The target is the urease accessory protein UreE from Oscillatoriales, possibly just one domain of it: MLVFTQKLAPDLDRIPDWTIALTAEQRTKTRQHIDIPGADRMTLCLDRGVNISEGDRLISETGDKVVAIVAQPEPVITVTAQTNLDLIRAAYHLGNRHVPLEITSQYLRLEPDGVLADLLIKLGCHVTQEIAPFYPDRGAYHGHDH

The starting binder is an antibody Fv, with VH and VL each numbered sequentially: VH: EVQLQQSGPELVQPGASVKISCKTSGYTITDRYIHWVKQSHGKSLEWIGGIDPEDDKTSYKQSFKDKATLTVDKSSSTAYMELNSLTSEDSAVYYCATGQFKYWGQGTLVTVSA VL: DILLTQSPAILSVSPGERVSFSCRASQSVEFYLHWFQQRINGSPRLLIEYILYPASGIPSRFSGSGSGTDFTLTINSVESEDIADYYCQQTGSTIITFGSGTKLEIK

Here is the predicted structure of the unmutated complex.
């Protein structure tokens, strides 16, 4: 069993020993067991308050093994608009509703929600349900997750 | 660097057995699951099974369960696959692979004479 | 066992063209879908993991897409070194399976 205990500074020169996919929710967990069907078994055991971001690499407690983390594709709603202003307005209304959002200059993403999809359409946005990587913003108050 | 070195070509008679070796280097053999893959003439890849070298637990595709036996010798860092009761349908190239299929052996040709 | 069907069996394109390889699963494999390249006389080479992610050292012209049961490998602009057989693979169950393969030819 392999145990990974620390994040590494970015080092794209090293080929990771393993690559694993985690959902946005899984990337908030500091302790978890990972079973890959027909493959290696791993344990993540990170310090409290450590969060995993896309492209992060973790090092084993022995210091000699590296695992790379990618975002597991998961159900999302992707939101686009004809104008940046419409997209900004959409982000404002979703933020007022405390909706966890991935925010980019080109699109928003959120967990599937039929009521919010209807709201977004009324705001003039184009809404697509799809399976994609999800990176919700942490927000100003996010640093106290468990 | 991770390397998998397989044993050389085998020419065998129908009904015989063959044992293919896969010597690992550049990592500790117990750290990674080892897979075996068959490729028949005509280019199909077929997973045979795999073994966890830490506890010797195996998984097999059903069609290979009575055909193939997977083992590991930790002291020599070598994985083995034994194929029994060979027929012409067993003539193929056989690969070992590890590291989530990131690393592959060079393949071992098995030819079962008609 | 989960059957992976690749189509077409042979793709023939000119250098610089965009080409897409199709892989269909007999049941959902979620995101456990991977792509391999095999050049003549070579071992298989991992191209794409988990539908989307190129393996280390894979040129940016290779990309993957799809979900559930329908998956696509795309080469944005084919080069002569891309002449090879291409296989999809699922690892979503304890019994791993590979697709039937698609041969890429350059006109």
């Amino acid at each position: 069993m392999l145990v990974f205990t620390q994040k590494l500074a970015p080092d794209l020169d090293r080929i990771p020993d393993w690559t694993i996919a985690l959902t946005a929710e899984q990337r908030t967990k500091t302790r978890q067991h990972i079973d890959i069907p027909g493959a290696d078994r791993m344990t993540l055991c990170l310090d409290r308050g450590v969060n995993i971001s896309e492209g992060d690499r973790l090092i084993s407690e022995t210091g000699d093994k590296v695992v790379a983390i990618v975002a597991q594709p998961e159900p999302v709603i992707t939101v686009t608009a004809q104008t940046n202003l419409d997209l900004i307005r959409a982000a404002y209304h979703l933020g007022n509703r405390h909706v966890p959002l991935e925010i980019t200059s080109q699109y928003l993403r959120l967990e599937p929600d039929g009521v919010l999809a209807d709201l977004l359409i009324k705001l003039g946005c184009h809404v697509t349900q799809e399976i994609a990587p999800f990176y919700p913003d942490r927000g100003a108050y996010h640093g106290h997750d468990h | 660097e991770v390397q998998l070195q397989q044993s050389g070509p085998e020419l065998v008679q129908p009904g015989a057995s063959v044992k293919i070796s896969c010597k690992t280097s550049g990592y500790t053999i117990t750290d990674r699951y080892i897979h075996w893959v068959k490729q028949s003439h005509g280019k199909s890849l077929e997973w045979i099974g795999g073994i966890d070298p830490e506890d010797d637990k195996t998984s097999y595709k059903q069609s290979f369960k009575d055909k193939a036996t997977l083992t590991v010798d930790k002291s020599s860092s070598t994985a083995y696959m034994e194929l029994n009761s060979l027929t012409s349908e067993d003539s193929a190239v056989y690969y070992c692979a590890t590291g989530q299929f990131k690393y592959w052996g060079q393949g071992t040709l098995v030819t079962v004479s008609a | 066992d989960i059957l992976l069907t690749q189509s077409p069996a042979i793709l023939s394109v000119s250098p610089g063209e965009r080409v897409s390889f199709s892989c269909r699963a007999s049941q959902s494999v979620e995101f456990y879908l991977h792509w391999f390249q095999q050049r003549i006389n070579g071992s298989p080479r991992l191209l794409i993991e988990y539908i989307l992610y190129p393996a280390s050292g894979i040129p940016s012209r290779f990309s993957g897409s799809g979900s559930g049961t329908d998956f696509t490998l795309t080469i944005n602009s084919v080069e002569s070194e891309d002449i090879a057989d291409y296989y999809c693979q699922q690892t979503g169950s304890t019994i791993i399976t590979f697709g039937s393969g698609t041969k890429l030819e350059i006109k």

The site centers on the target's strand from Trp18 to Ala21. Around it lie loops carrying Asp17 and Pro37, a charged spot at Asp64 and Lys65, and a largely nonpolar patch of Val70, Ala71, Pro73 and Pro133. All structures and binding outcomes here are computed, not measured. Each variant is compared with the template, the best design up to that point.

Mutating VL leucine 52 and VL serine 93 to tryptophan makes binding far less likely, by the model. Leu52 rests on the target's Pro133, while Ser93 only grazes Pro37. The bulky rings may not fit, but the variant has no reliable pose to check.

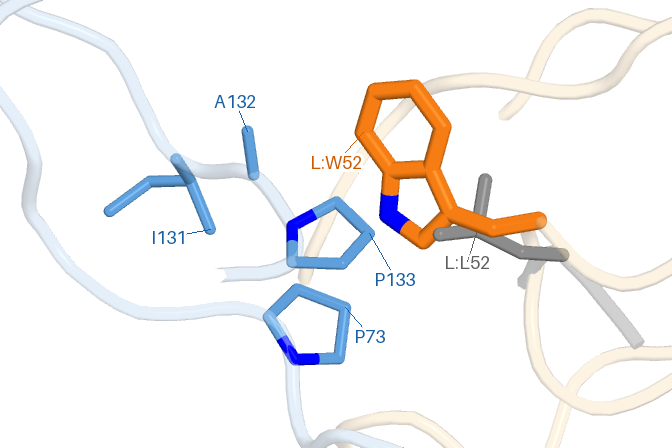
VL leucine 52 to tryptophan near Pro73, Ile131 and Pro133, with the old side chain gray, the new one orange and target residues blue. Only one of the repeated predictions is pictured each time, with dashes for its possible hydrogen bonds; the text counts only contacts that most of the models share.

VH tyrosine 33 to arginine with VL tyrosine 53 to histidine is predicted to bind more tightly, and becomes the template. His53 preserves the tyrosine's packing on the target's Val70 and Ala71 and its hydrogen bond to the Ala71 backbone. Arg33 only brushes Gly38, giving up contacts with Ala39 and Asp40. The pose shifts, bringing VL Tyr50 onto Val70 and VL Ile51 onto Pro73. That extra packing may help, though neither mutation can take the credit alone.

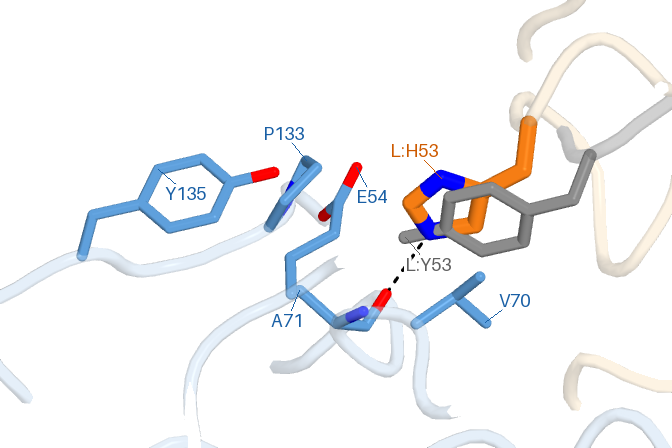
VL tyrosine 53 to histidine beside Glu54, Val70 and Ala71.

With VL isoleucine 51 to tyrosine, predicted binding weakens, and the mutation is dropped. Both side chains lie against the target's Pro73, but VL Ser67 loses touch with Ile131. Perhaps the larger ring nudges this edge away.

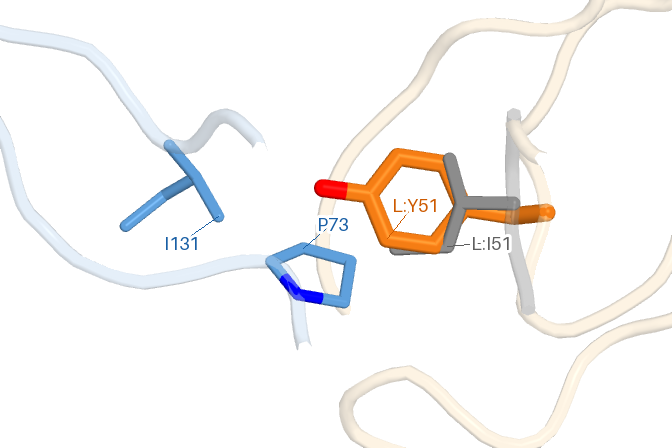
VL isoleucine 51 to tyrosine near Pro73 and Ile131.

VH aspartate 31 to glutamate leaves predicted binding about the same, so the template stands. The longer acid keeps the salt bridge to the target's Lys65 and trades one like-charged neighbor, Asp17, for another, Asp64.

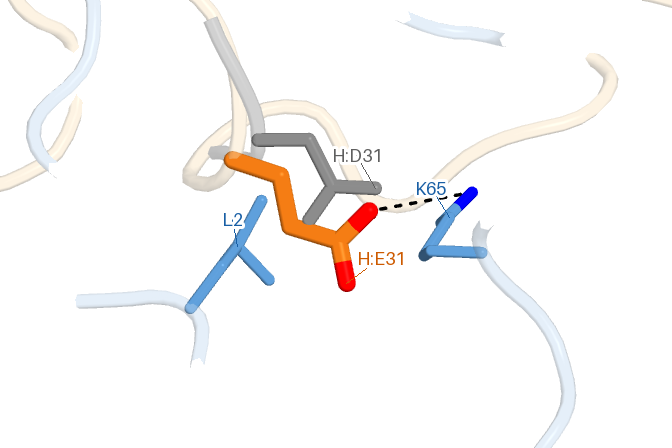
VH aspartate 31 to glutamate near Leu2 and Lys65, with the old binder laid onto the new pose.

Changing VH tyrosine 103 to asparagine makes the design more likely to bind, by the model, and is carried forward. The tyrosine barely reaches the target's Ile15, and asparagine has no lasting contact, so the benefit seems indirect. VH Arg33 now hydrogen bonds to the Gly38 backbone and packs on Ala39, VH Lys102 meets Trp18, and VH Asp31 is no longer close to Asp17.

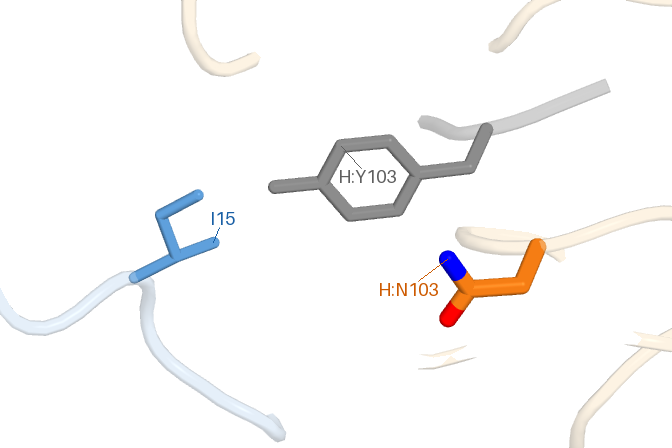
VH tyrosine 103 to asparagine near Ile15.

A variant combining VH arginine 33 to aspartate, VH asparagine 103 to tyrosine and VL leucine 52 to valine is predicted to bind much more weakly, and is set aside. Valine still covers the target's Pro73 and Pro133, but the short Asp33 loses the bond to Gly38. With Tyr103 back, VH Lys102 leaves Trp18 and VH Asp31 again approaches Asp17. The VH mutations look more suspect, though the effects cannot be separated.

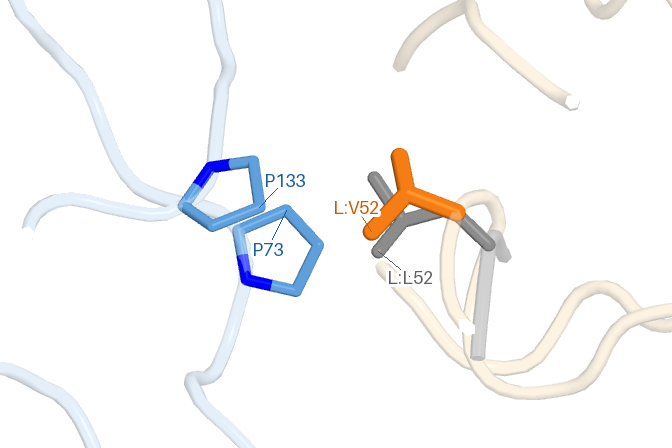
VL leucine 52 to valine against Pro73 and Pro133.

Pairing VL tyrosine 50 to arginine with VL serine 93 to aspartate sharply lowers the modelled chance of binding, and no dependable pose emerges. In the template, Tyr50 lies across the target's Thr19, Ile20 and Ala21 and hydrogen bonds to the Thr19 backbone. Ser93 has no steady contact, which makes the lost ring the likelier cause.

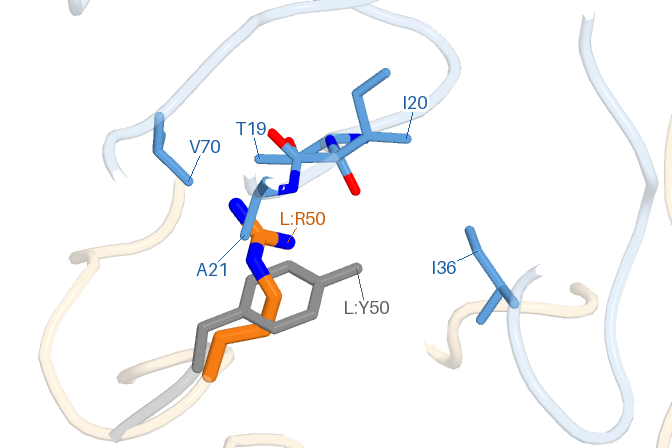
VL tyrosine 50 to arginine near Thr19, Ile20 and Ala21, with the variant laid onto the template's pose.

Three adjacent VL mutations, tyrosine 50 to glutamine, isoleucine 51 to valine and leucine 52 to threonine, leave the design far less likely to bind, by the model. No convincing complex forms. Each side chain shrinks, plausibly thinning the nonpolar surface that covers the target's strand, Pro73 and Pro133.

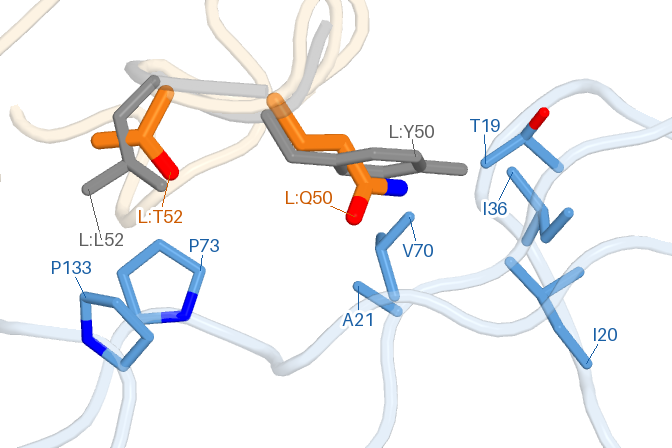
VL tyrosine 50 to glutamine and leucine 52 to threonine near Thr19, Ala21, Pro73 and Pro133, laid onto the template's pose.

Predicted binding falls steeply with VH glutamine 100 to glutamate plus VL glycine 92 to valine, and the pose becomes uncertain. Gln100 packs on the target's Trp18 and hydrogen bonds to the Thr19 backbone. Glutamate has a similar shape but brings a charge, and its side chain cannot donate that kind of bond. Gly92 has no regular contact, though valine could strain its loop.

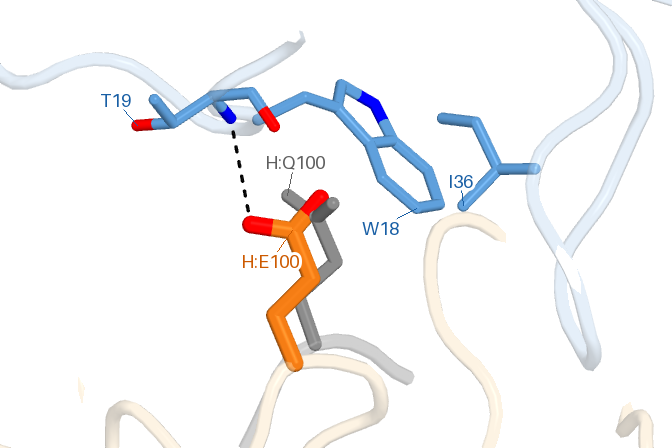
VH glutamine 100 to glutamate near Trp18, Thr19 and Ile36.

VH aspartate 31 to glycine is predicted to tighten binding, giving a new template. The salt bridge to the target's Lys65 disappears, and glycine only skims Leu2, Trp18 and Lys65. Next door, VH Arg32 gains a hydrogen bond to the Asp64 backbone, despite nearing the positive Lys65, and VL Thr94 reaches Gly38. Removing the side chain may let the loop settle in a way that neither acid allows.

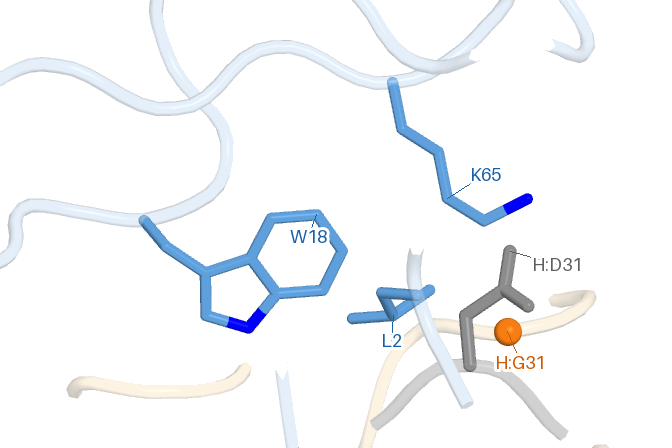
VH aspartate 31 to glycine near Leu2, Trp18 and Lys65.

The model sees little difference from VL threonine 91 to valine, which is not kept. These similarly shaped residues both just graze the target's Pro37. VH Arg32's bond to Asp64 and VL Thr94's contact with Gly38 go, perhaps offset by VH Asp52 moving away from the like-charged Asp40.

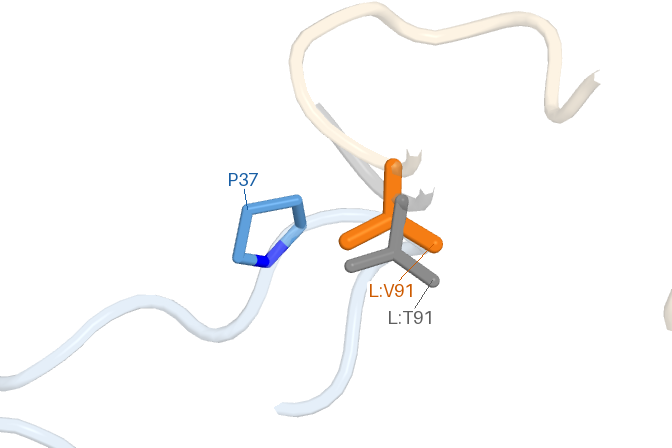
VL threonine 91 to valine beside Pro37.

On its own, VL tyrosine 50 to arginine makes binding far less likely, by the model, again without a trustworthy pose. This mutation is therefore enough to undo the modelled interface. A flexible, charged side chain seems a poor substitute for a flat ring lying on the target's strand.

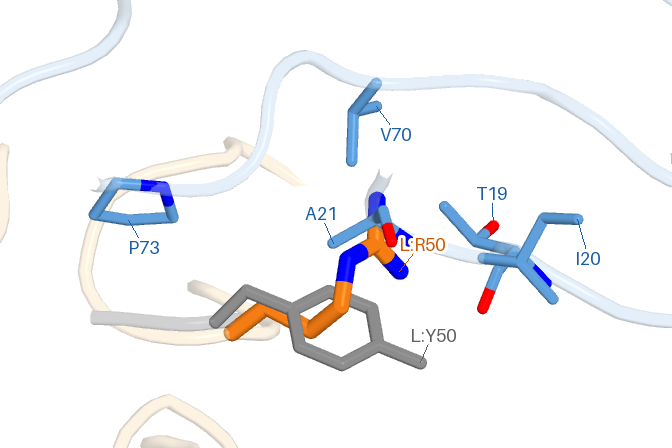
VL tyrosine 50 to arginine near Thr19, Ala21 and Val70, with the variant laid onto the template's pose.

Reversing a charge with VH arginine 32 to aspartate barely moves predicted binding, and the template stays. The salt bridge to the target's Asp17 and the bond to Asp64 are lost, but so is the repulsion from Lys65. Asp32 packs on Trp18 and hydrogen bonds to it, while VH Thr28 gains a backbone hydrogen bond with Lys65. The exchanges appear to cancel.

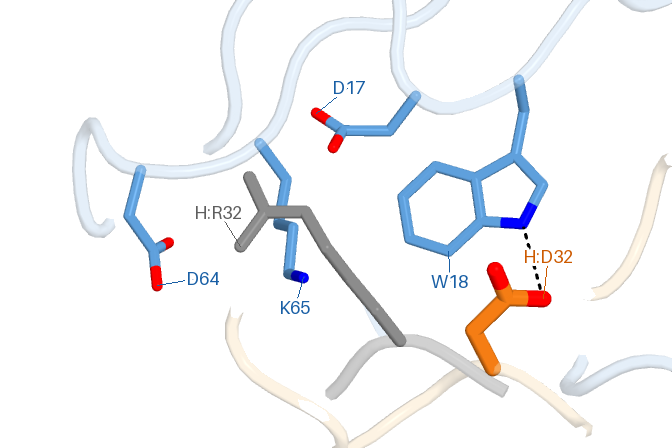
VH arginine 32 to aspartate among Asp17, Trp18, Asp64 and Lys65.

Together, VH glutamine 100 to valine and VL phenylalanine 31 to leucine give much weaker predicted binding and no credible pose. Valine's side chain cannot replace the hydrogen bond to the target's Thr19, and leucine offers less surface than the ring spanning Ala21, Gln72 and Pro73. Either loss could be responsible.

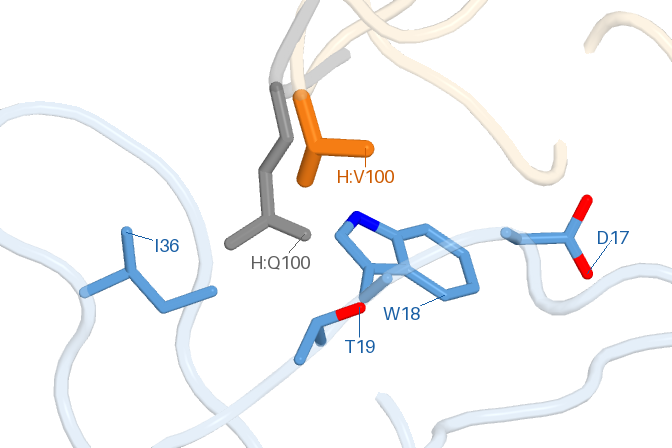
VH glutamine 100 to valine near Trp18 and Thr19, with the variant laid onto the template's pose.

In VH, threonine 28 to asparagine, glutamate 54 to aspartate and asparagine 103 to arginine together raise the modelled likelihood of binding, and all enter the template. Arg103 packs on the target's Ile15, where asparagine had no stable contact. VH Lys102 also gains Pro16, and VL Tyr50 regains Val70. Neither Asn28 nor Asp54 holds onto the target, so arginine's long reach is a plausible explanation, though it is not tested alone.

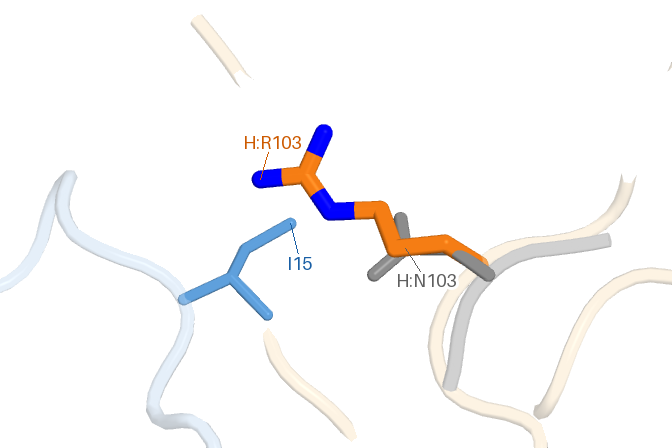
VH asparagine 103 to arginine beside Ile15.

Restoring three starting residues, through VH arginine 33 to tyrosine, VH arginine 103 to tyrosine and VL histidine 53 to tyrosine, is predicted to weaken binding greatly. Tyr33 loses the bond to the target's Gly38, and Tyr103 hardly reaches Ile15. Tyr53 still holds Val70 and Ala71, but only packs against Glu54, to which histidine hydrogen bonds. VH Thr30 and Arg32 also lose their bonds with Lys65 and Asp64, suggesting a broadly looser fit.

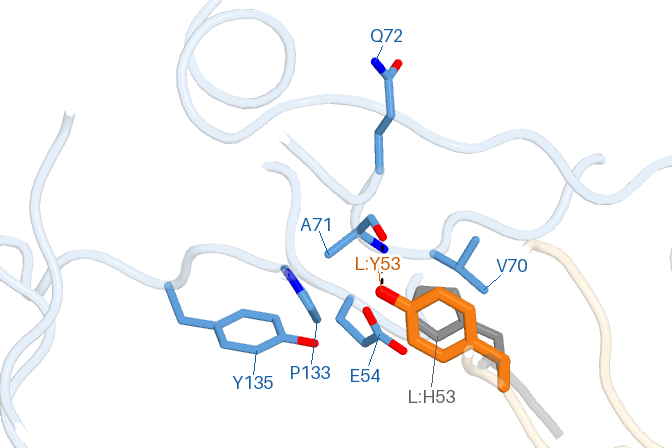
VL histidine 53 to tyrosine beside Glu54, Val70 and Ala71.

The best design overall is thus the template with VH Asn28, Gly31, Arg33, Asp54 and Arg103 and VL His53. It has a confidently modelled interface and is predicted to be far more likely to bind than the start: VH: EVQLQQSGPELVQPGASVKISCKTSGYNITGRRIHWVKQSHGKSLEWIGGIDPDDDKTSYKQSFKDKATLTVDKSSSTAYMELNSLTSEDSAVYYCATGQFKRWGQGTLVTVSA VL: DILLTQSPAILSVSPGERVSFSCRASQSVEFYLHWFQQRINGSPRLLIEYILHPASGIPSRFSGSGSGTDFTLTINSVESEDIADYYCQQTGSTIITFGSGTKLEIK

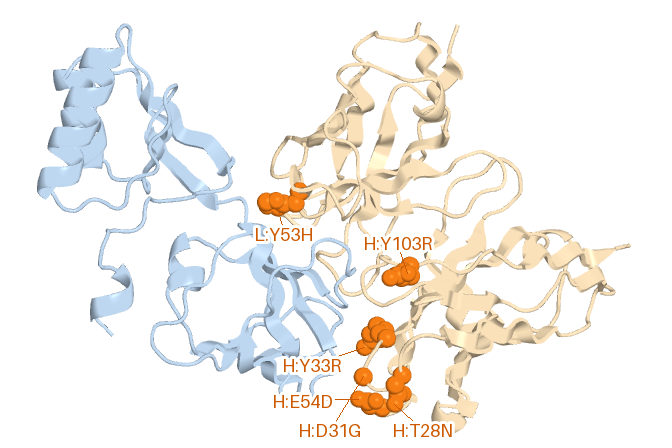
The final complex, with the target pale blue, the binder pale orange and side chains that differ from the start as orange spheres.

For this target, the predictions favor a binder that covers the Trp18 to Ala21 strand and hydrogen bonds to the Thr19 backbone. The clearest preference is for aromatic VL Tyr50. VH Gln100 and VL Phe31 also look worth keeping, though they are changed only alongside other mutations. Over the target's Pro73 and Pro133, medium-sized nonpolar residues fit, as in VL Ile51 and Leu52, while histidine at VL 53 can bond to both Ala71 and Glu54.

Toward the edges, the favored designs carry glycine at VH 31 and arginines at VH 33 and 103, reaching the target's Gly38 and Ile15. Salt bridges from VH 31 and 32 appear dispensable. The predictions argue against arginine at VL 50 and tyrosine at VL 51 or VH 103 and, less certainly, against tryptophan at VL 52 or giving up the amide at VH 100.